Nanobody edits against a Promicromonosporaceae anti-sigma factor antagonist

A glutamate on a helix of the target, hydrogen-bonded to the backbone of a nanobody loop, was the most distinctive residue of this site. Other acidic residues, small nonpolar side chains and a methionine lay around it. The target was an anti-sigma factor antagonist from Promicromonosporaceae. All structures and outcomes here were computed, and none was confirmed by experiment.

Target sequence: MDHDSSSDPGPNSGIASRTTEEATVLTLWGEVDAALREAASDAMAALAGRGTAHPIVLDTRDVTFIDSSGVAFILQVYMLGQETGTSVSLYQPSEAVAEVLEMVGMGGRIPLAEAEPAGRAG

Starting nanobody: QLQLVESGGGLVQAGGSLRLSCTASGRVSAMGWFRQGPGKEREFVARILWTSGIAYYADSVKGRFTISRDNAKNTLYLQMNSLKSEDTAVYYCAAKKELVPGQYYNFDSWGKGTRVTVSS

Here is the predicted structure of the unmutated complex.
Amino acid sequence: MDHDSSSDPGPNSGIASRTTEEATVLTLWGEVDAALREAASDAMAALAGRGTAHPIVLDTRDVTFIDSSGVAFILQVYMLGQETGTSVSLYQPSEAVAEVLEMVGMGGRIPLAEAEPAGRAG
Amino acid sequence: QLQLVESGGGLVQAGGSLRLSCTASGRVSAMGWFRQGPGKEREFVARILWTSGIAYYADSVKGRFTISRDNAKNTLYLQMNSLKSEDTAVYYCAAKKELVPGQYYNFDSWGKGTRVTVSS
């Protein structure tokens, strides 16, 4: 079944987490709005439940749209990092993410990650 | 109202480099460069968010061009390396005072342009 590219693709929009040896990576893609509230809650619960101070990397390169709900999630992750002493960085923010963060006064506040996060490709 | 003054254009051989500058007369939220080649439509080259410094590039110039800004001088730069004949164009500085979600290429103010000619 999954031998070719015709397999069922994943959701058009989402939030997923993975832990690597170097970081916890949160990947956001597609339209990041209130429809993703449960996925955002699951990601926050996973971060809060870890008990380790792994850096958090927000990979937002595939976000095509983001509204106040999506921004609130990014800020919630950032504040969790501040509270726990865990660094939070953005990897290759899309134009949608970068502009909205600039508009809400967060321009330059969340540092950029230089290297692609370790772990599975793609 | 907002005035943009470009400089740095000229004639250069293929493989060479040029640095364009553009000084804005007032506050900006983003600036960018566009270009219009002979017989072509104006096309996006690069843009930069003023506070964060995050930049975006057209595929045709990635790795060769670097956009930057100096907040203190209110000046935008474009470093153009490895120039090709296809880069021949009038380059326009553009600026926007307020960001509008989803309107990344709608700029409010434009310079008069500076000509770049790349000879083979």
């Amino acid at each position: 079944m999954d031998h070719d590219s015709s397999s069922d693709p994943g959701p058009n929009s989402g939030i997923a987490s993975r832990t690597t040896e170097e970081a916890t990576v949160l990947t956001l893609w597609g339209e990041v709005d209130a429809a993703l509230r449960e996925a955002a809650s699951d990601a926050m619960a996973a971060l809060a439940g870890r008990g380790t101070a792994h850096p958090i990397v927000l990979d937002t390169r595939d976000v095509t749209f983001i509204d106040s709900s999506g921004v609130a999630f990014i800020l919630q992750v950032y504040m969790l990092g501040q509270e726990t002493g865990t660094s939070v960085s953005l990897y290759q923010p899309s134009e949608a993410v970068a502009e909205v963060l600039e508009m809400v006064g967060m321009g330059g506040r969340i540092p950029l990650a230089e290297a692609e996060p370790a772990g599975r490709a793609g | 109202q907002l005035q943009l003054v470009e400089s740095g254009g000229g004639l250069v051989q293929a493989g060479g480099s040029l640095r364009l500058s553009c000084t804005a007369s007032g506050r900006v939220s983003a600036m960018g460069w566009f270009r219009q080649g002979p017989g072509k439509e104006r096309e996006f080259v690069a843009r930069i968010l003023w506070t964060s410094g995050i930049a975006y590039y057209a595929d045709s110039v990635k790795g060769r061009f670097t956009i930057s800004r100096d907040n203190a001088k209110n000046t935008l730069y474009l470093q153009m390396n490895s120039l090709k004949s296809e880069d021949t164009a009038v380059y326009y500085c553009a600026a926007k005072k307020e960001l509008v979600p989803g309107q990344y290429y709608n700029f409010d103010s434009w310079g008069k342009g500076t000509r770049v000619t790349v000879s083979s």

Residues are numbered sequentially along each chain, not by an antibody scheme. The central glutamate was target E102, held by binder W50, T51 and S52, and target E95 and E99 lay along the same helical face. Each variant was made by editing the running best, which at first was the starting nanobody.

The first edit, R47->H, replaced a binder arginine that formed salt bridges with target E95 and E99 and also lay against E99. The variant was predicted to bind far more weakly. Histidine kept only a hydrogen bond to E95. Being shorter and mostly uncharged, it probably could not serve both carboxylates as arginine had.

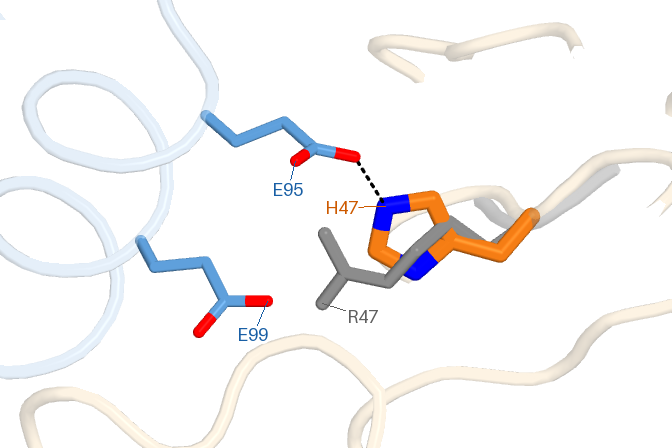
R47->H beside target E95 and E99, with the old side chain in gray, the new one in orange and target residues in blue. Each close-up shows one of several predicted models, with close polar atoms joined by dashes; the text counts only contacts that most of the models share.

Y56->H changed a tyrosine that hydrogen-bonded to the backbone of target P93 and S94 and rested against S94, E95 and A98. Computed binding went down sharply. The nanobody could not be placed with confidence, so its new contacts were unknown. The smaller ring may have fallen short of the backbone that tyrosine reached.

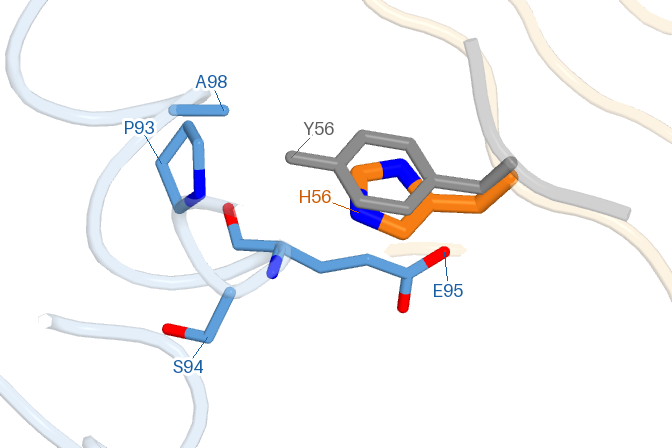
Y56->H with target P93, S94, E95 and A98.

With R47->Q, a neutral amide replaced the arginine that bridged target E95 and E99. This edit was predicted to impair binding severely, and no reliable pose emerged. Glutamine can donate hydrogen bonds but cannot form salt bridges, which suggested that polarity alone was not enough here.

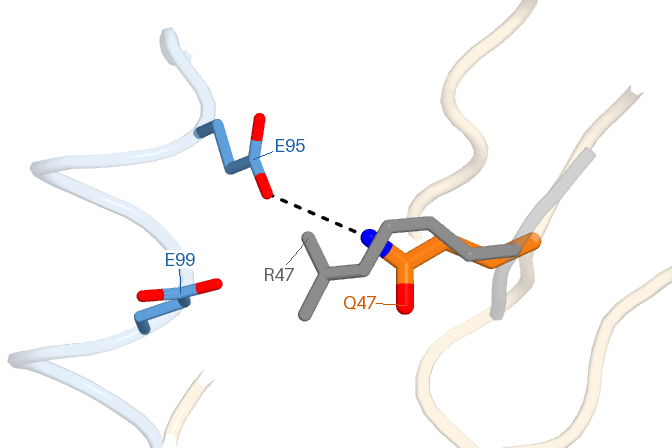
R47->Q near target E95 and E99.

Y56->Q put glutamine in place of the tyrosine that met target P93, S94, E95 and A98. The variant was predicted to bind much worse, and its position on the target was uncertain. A flexible amide presumably could not reproduce the combination of a broad ring for packing and a hydroxyl held at its tip.

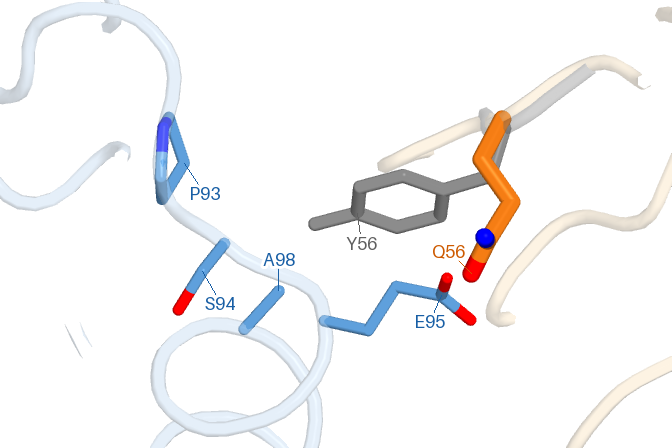
Y56->Q laid onto the earlier design's pose, with target P93, S94, E95 and A98.

Binder S52 hydrogen-bonded to target E102 through both backbone and side chain, and sat against target G107. The edit S52->R sent computed binding steeply down and left no trustworthy model of the complex. Although arginine complements glutamate in charge, it was probably too bulky for a spot where the binder loop ran so close to the target.

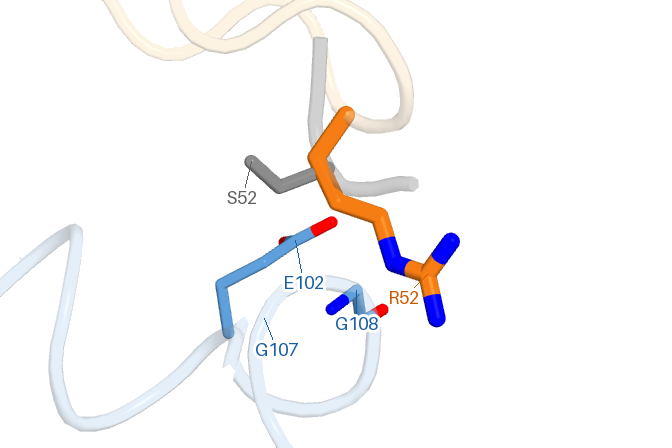
S52->R with target E102, G107 and G108.

K96->Y exchanged a binder lysine that only grazed target E99. Predicted binding became far weaker. The tyrosine found no stable contact, and binder L49 lost its packing against E99. So light an original contact hardly explained the size of the effect, though the lysine may have supplied useful charge or supported its own loop.

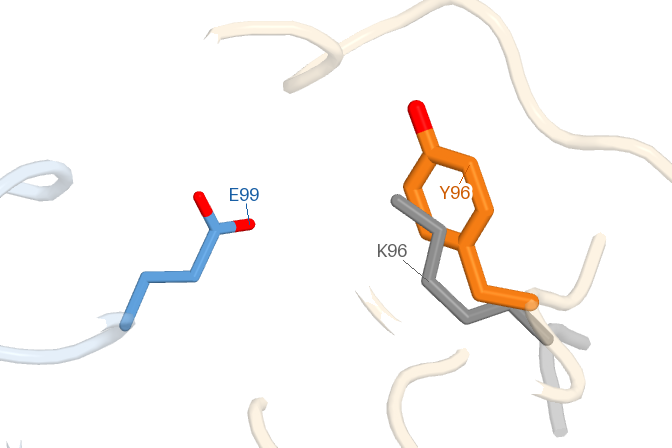
K96->Y near target E99.

R47->L placed a hydrophobic side chain where arginine had paired with target E95 and E99. The nanobody was predicted to bind much more weakly, with no dependable pose. Leucine offers neither charge nor side-chain hydrogen bonds, so it would likely have left the carboxylates without a partner at this position.

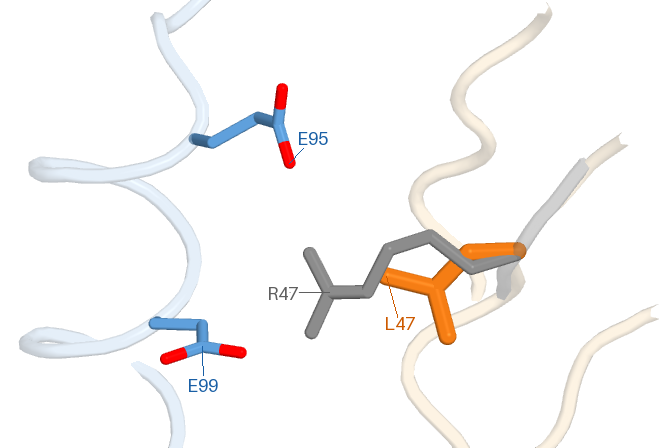
R47->L laid onto the earlier design's pose, with target E95 and E99.

Y104->G removed a binder ring that leaned on target A96 and E99. Computed binding went down. Glycine made no lasting contact with the target, and the neighboring binder Y105 lost its hydrogen bond to target E95. The ring probably both covered the helix and steadied its own loop, which glycine would make more flexible.

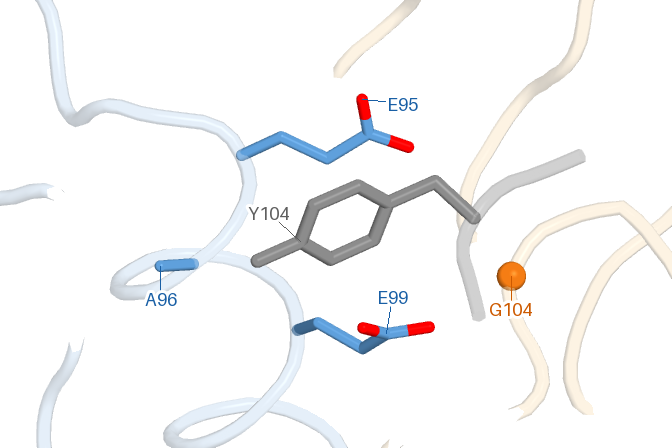
Y104->G with target E95, A96 and E99.

P101->Q replaced a binder proline that rested on target M103. The variant was predicted to bind more tightly and became the running best. In place of the methionine contact, glutamine made a hydrogen bond to the backbone of target I66. Its longer, polar side chain apparently extended the interface to a target loop beside the helix.

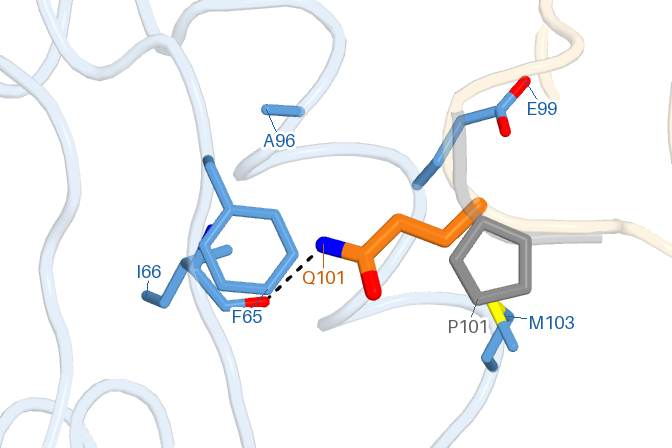
P101->Q with target F65, I66, A96, E99 and M103.

On the design now carrying Q101, Y105->L changed a tyrosine that hydrogen-bonded to target E95. The edit was predicted to impair binding. Leucine had no consistent contact with the target, most likely because a shorter, nonpolar side chain had little to offer the glutamate.

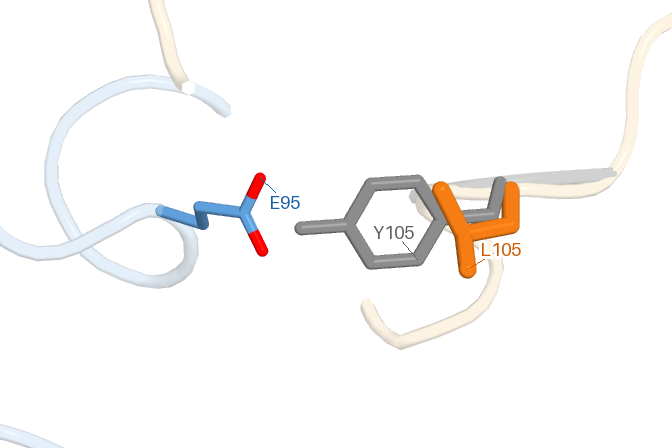
Y105->L near target E95.

R47->A cut the arginine that paired with target E95 and E99 back to a methyl group. Computed binding fell a long way, and the arrangement of the complex was left in doubt. Alanine could make neither salt bridge, which again pointed to a need for reach and positive charge.

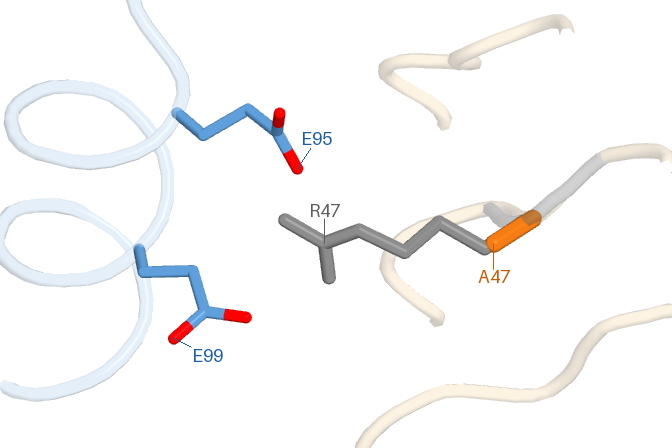
R47->A laid onto the earlier design's pose, with target E95 and E99.

Y105->R substituted arginine for the tyrosine hydrogen-bonded to target E95. Computed binding went up, and the edit joined Q101 in the running best. Arginine formed a salt bridge with E95, while binder Q101 gained packing against target F65. Turning a neutral hydrogen bond into a charged pair probably suited this acidic stretch of the target.

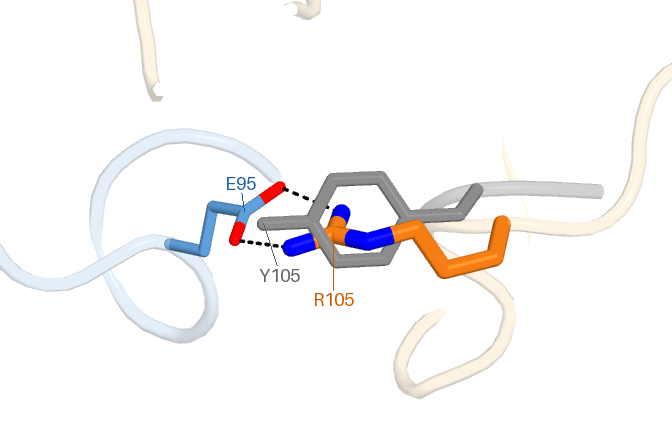
Y105->R near target E95.

W50->N altered a binder tryptophan whose contact with the target was a hydrogen bond from its backbone to E102. The variant was predicted to bind worse. Asparagine kept that bond. Elsewhere, binder K96 gained a salt bridge with target E99 and binder Q101 met target M103, but binder Y104 lost a hydrogen bond to the backbone of target A96. These mixed changes gave no clear explanation, though the large ring may have helped shape the binding surface.

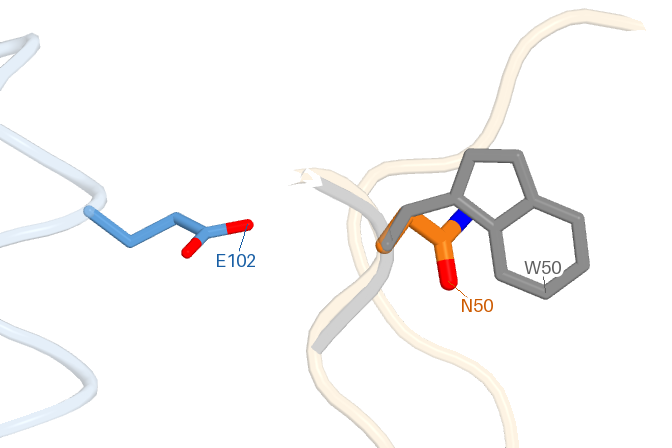
W50->N beside target E102.

S52->T added a methyl group to the serine that hydrogen-bonded to target E102 and touched target G107. This was predicted to impair binding greatly. Threonine kept the serine's contacts and also pressed on E102, as did binder L49, while binder Q101 reached target M103. However, binder W50 and T51 lost their backbone hydrogen bonds to E102, and T51 its side-chain bond too. The extra bulk seemed to disturb the fit of the whole loop around the glutamate.

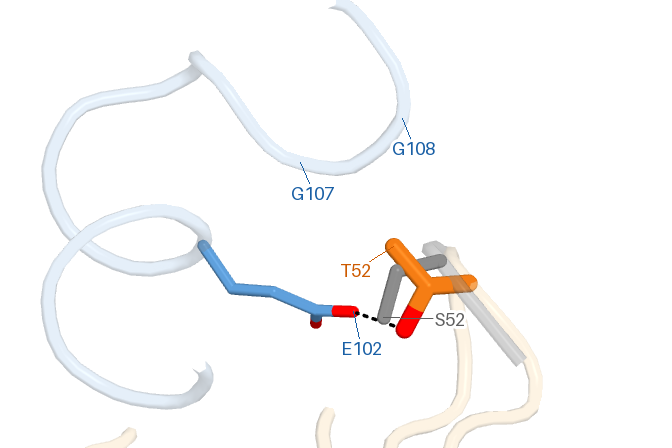
S52->T with target E102, G107 and G108.

R105->K swapped one basic residue for another at the salt bridge with target E95. The resulting nanobody was predicted to bind far worse. Lysine held no persistent contact with the target, and binder Q101 traded its packing on target F65 for target M103. Charge alone was apparently insufficient, and arginine's longer reach and broad hydrogen-bonding tip may have mattered.

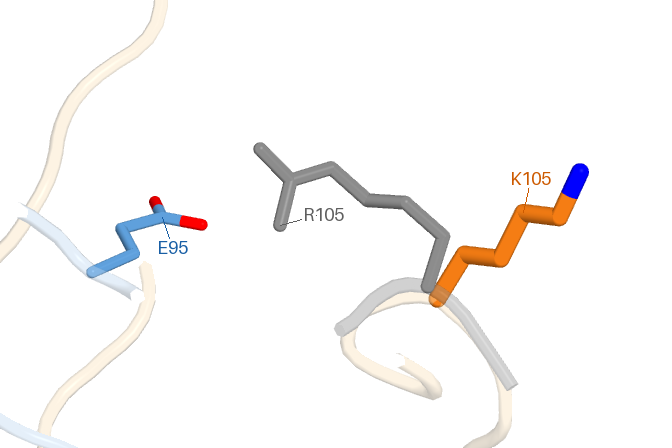
R105->K near target E95.

R47->E reversed the charge of the binder residue that bridged target E95 and E99. Computed binding dropped heavily, and no pose could be trusted. A carboxylate facing these glutamates would be expected to repel them, although the neutral replacements suggested that losing arginine was damaging enough by itself.

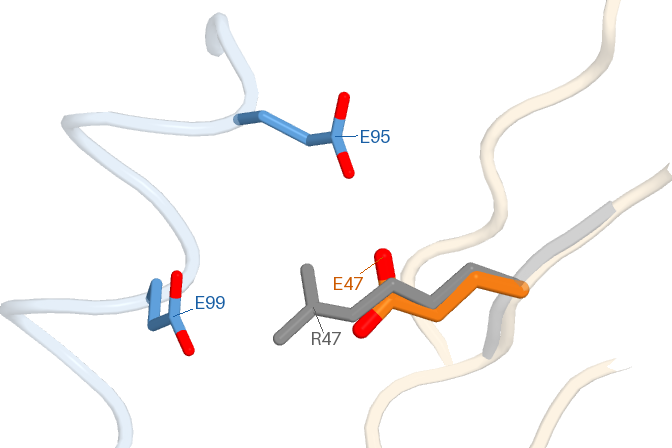
R47->E laid onto the earlier design's pose, with target E95 and E99.

In the running best, binder Q101 lay against target F65 and V100 and hydrogen-bonded to the backbone of I66. With Q101->F, the nanobody was predicted to bind much more weakly. Phenylalanine touched target V100 and M103 but lost F65 and the I66 bond. Binder L49 gained packing on target E99, while binder Y104 lost its packing on target E95 and its bond to the A96 backbone. Despite the hydrophobic surroundings, the amide's hydrogen bond was probably worth more than an aromatic ring.

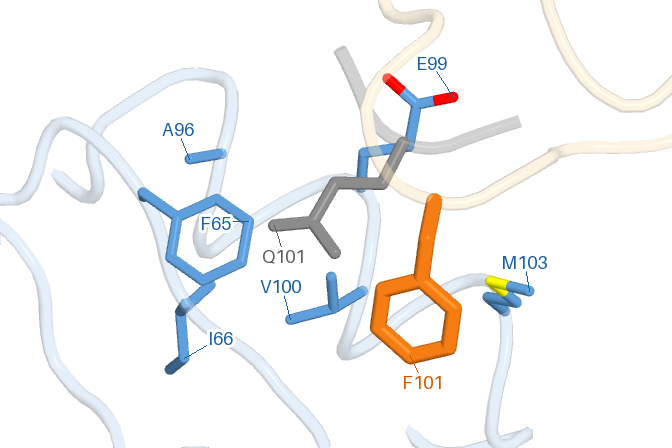
Q101->F with target F65, I66, A96, E99, V100 and M103.

L99->I moved the branch point of a binder side chain nestled against target E99, E102 and M103. Computed binding went down. Isoleucine touched the same residues, and binder G102 gained a backbone hydrogen bond to target E99, so the contacts did not account for the result. Branching nearer the backbone may have fitted the loop less comfortably.

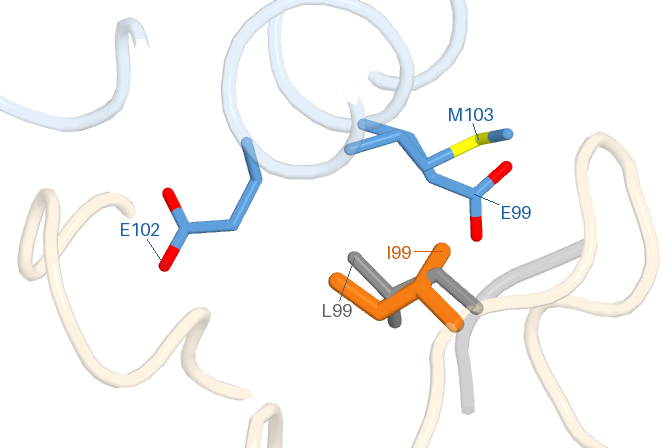
L99->I with target E99, E102 and M103.

The best design overall carried P101->Q and Y105->R. It was predicted to bind better than the starting nanobody, and its interface was modelled with confidence.

Final nanobody: QLQLVESGGGLVQAGGSLRLSCTASGRVSAMGWFRQGPGKEREFVARILWTSGIAYYADSVKGRFTISRDNAKNTLYLQMNSLKSEDTAVYYCAAKKELVQGQYRNFDSWGKGTRVTVSS

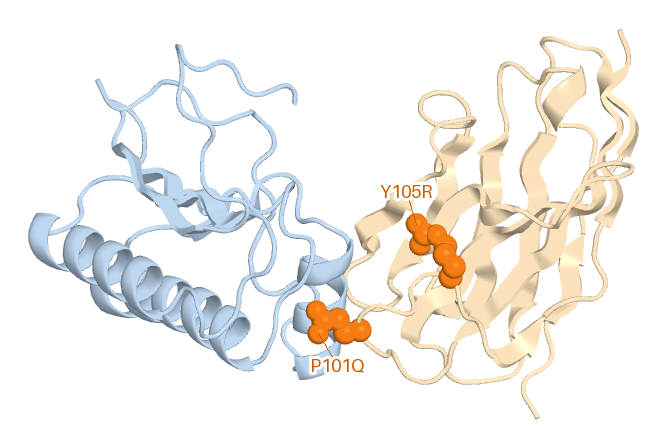
The whole final complex, with the target in pale blue, the binder in pale orange and the changed side chains, Q101 and R105, as orange spheres.

Taken together, the predictions favored a binder that gave each glutamate on the target's helical face a well-fitted partner. Binder R47 bridged target E95 and E99, and every replacement tried there carried a large predicted cost. At binder position 105, arginine served E95 better than tyrosine did, while leucine and lysine lost contact. Target E102 was held by hydrogen bonds from the binder loop of W50, T51 and S52, where tryptophan was preferred to asparagine at 50, and the small serine to either larger residue at 52.

Around these charges, the predictions favored side chains that both packed against the target and hydrogen-bonded to its backbone: binder Y56 at target P93 and S94, binder Q101 at target F65, I66 and V100, and binder Y104 around target A96. They also favored keeping binder L99 against the helix and binder K96 near target E99. The things to avoid were losing either arginine, enlarging S52, shrinking the tyrosines at 56 and 104, trading a polar contact for a purely hydrophobic side chain, and assuming that a chemically similar residue would fit equally well.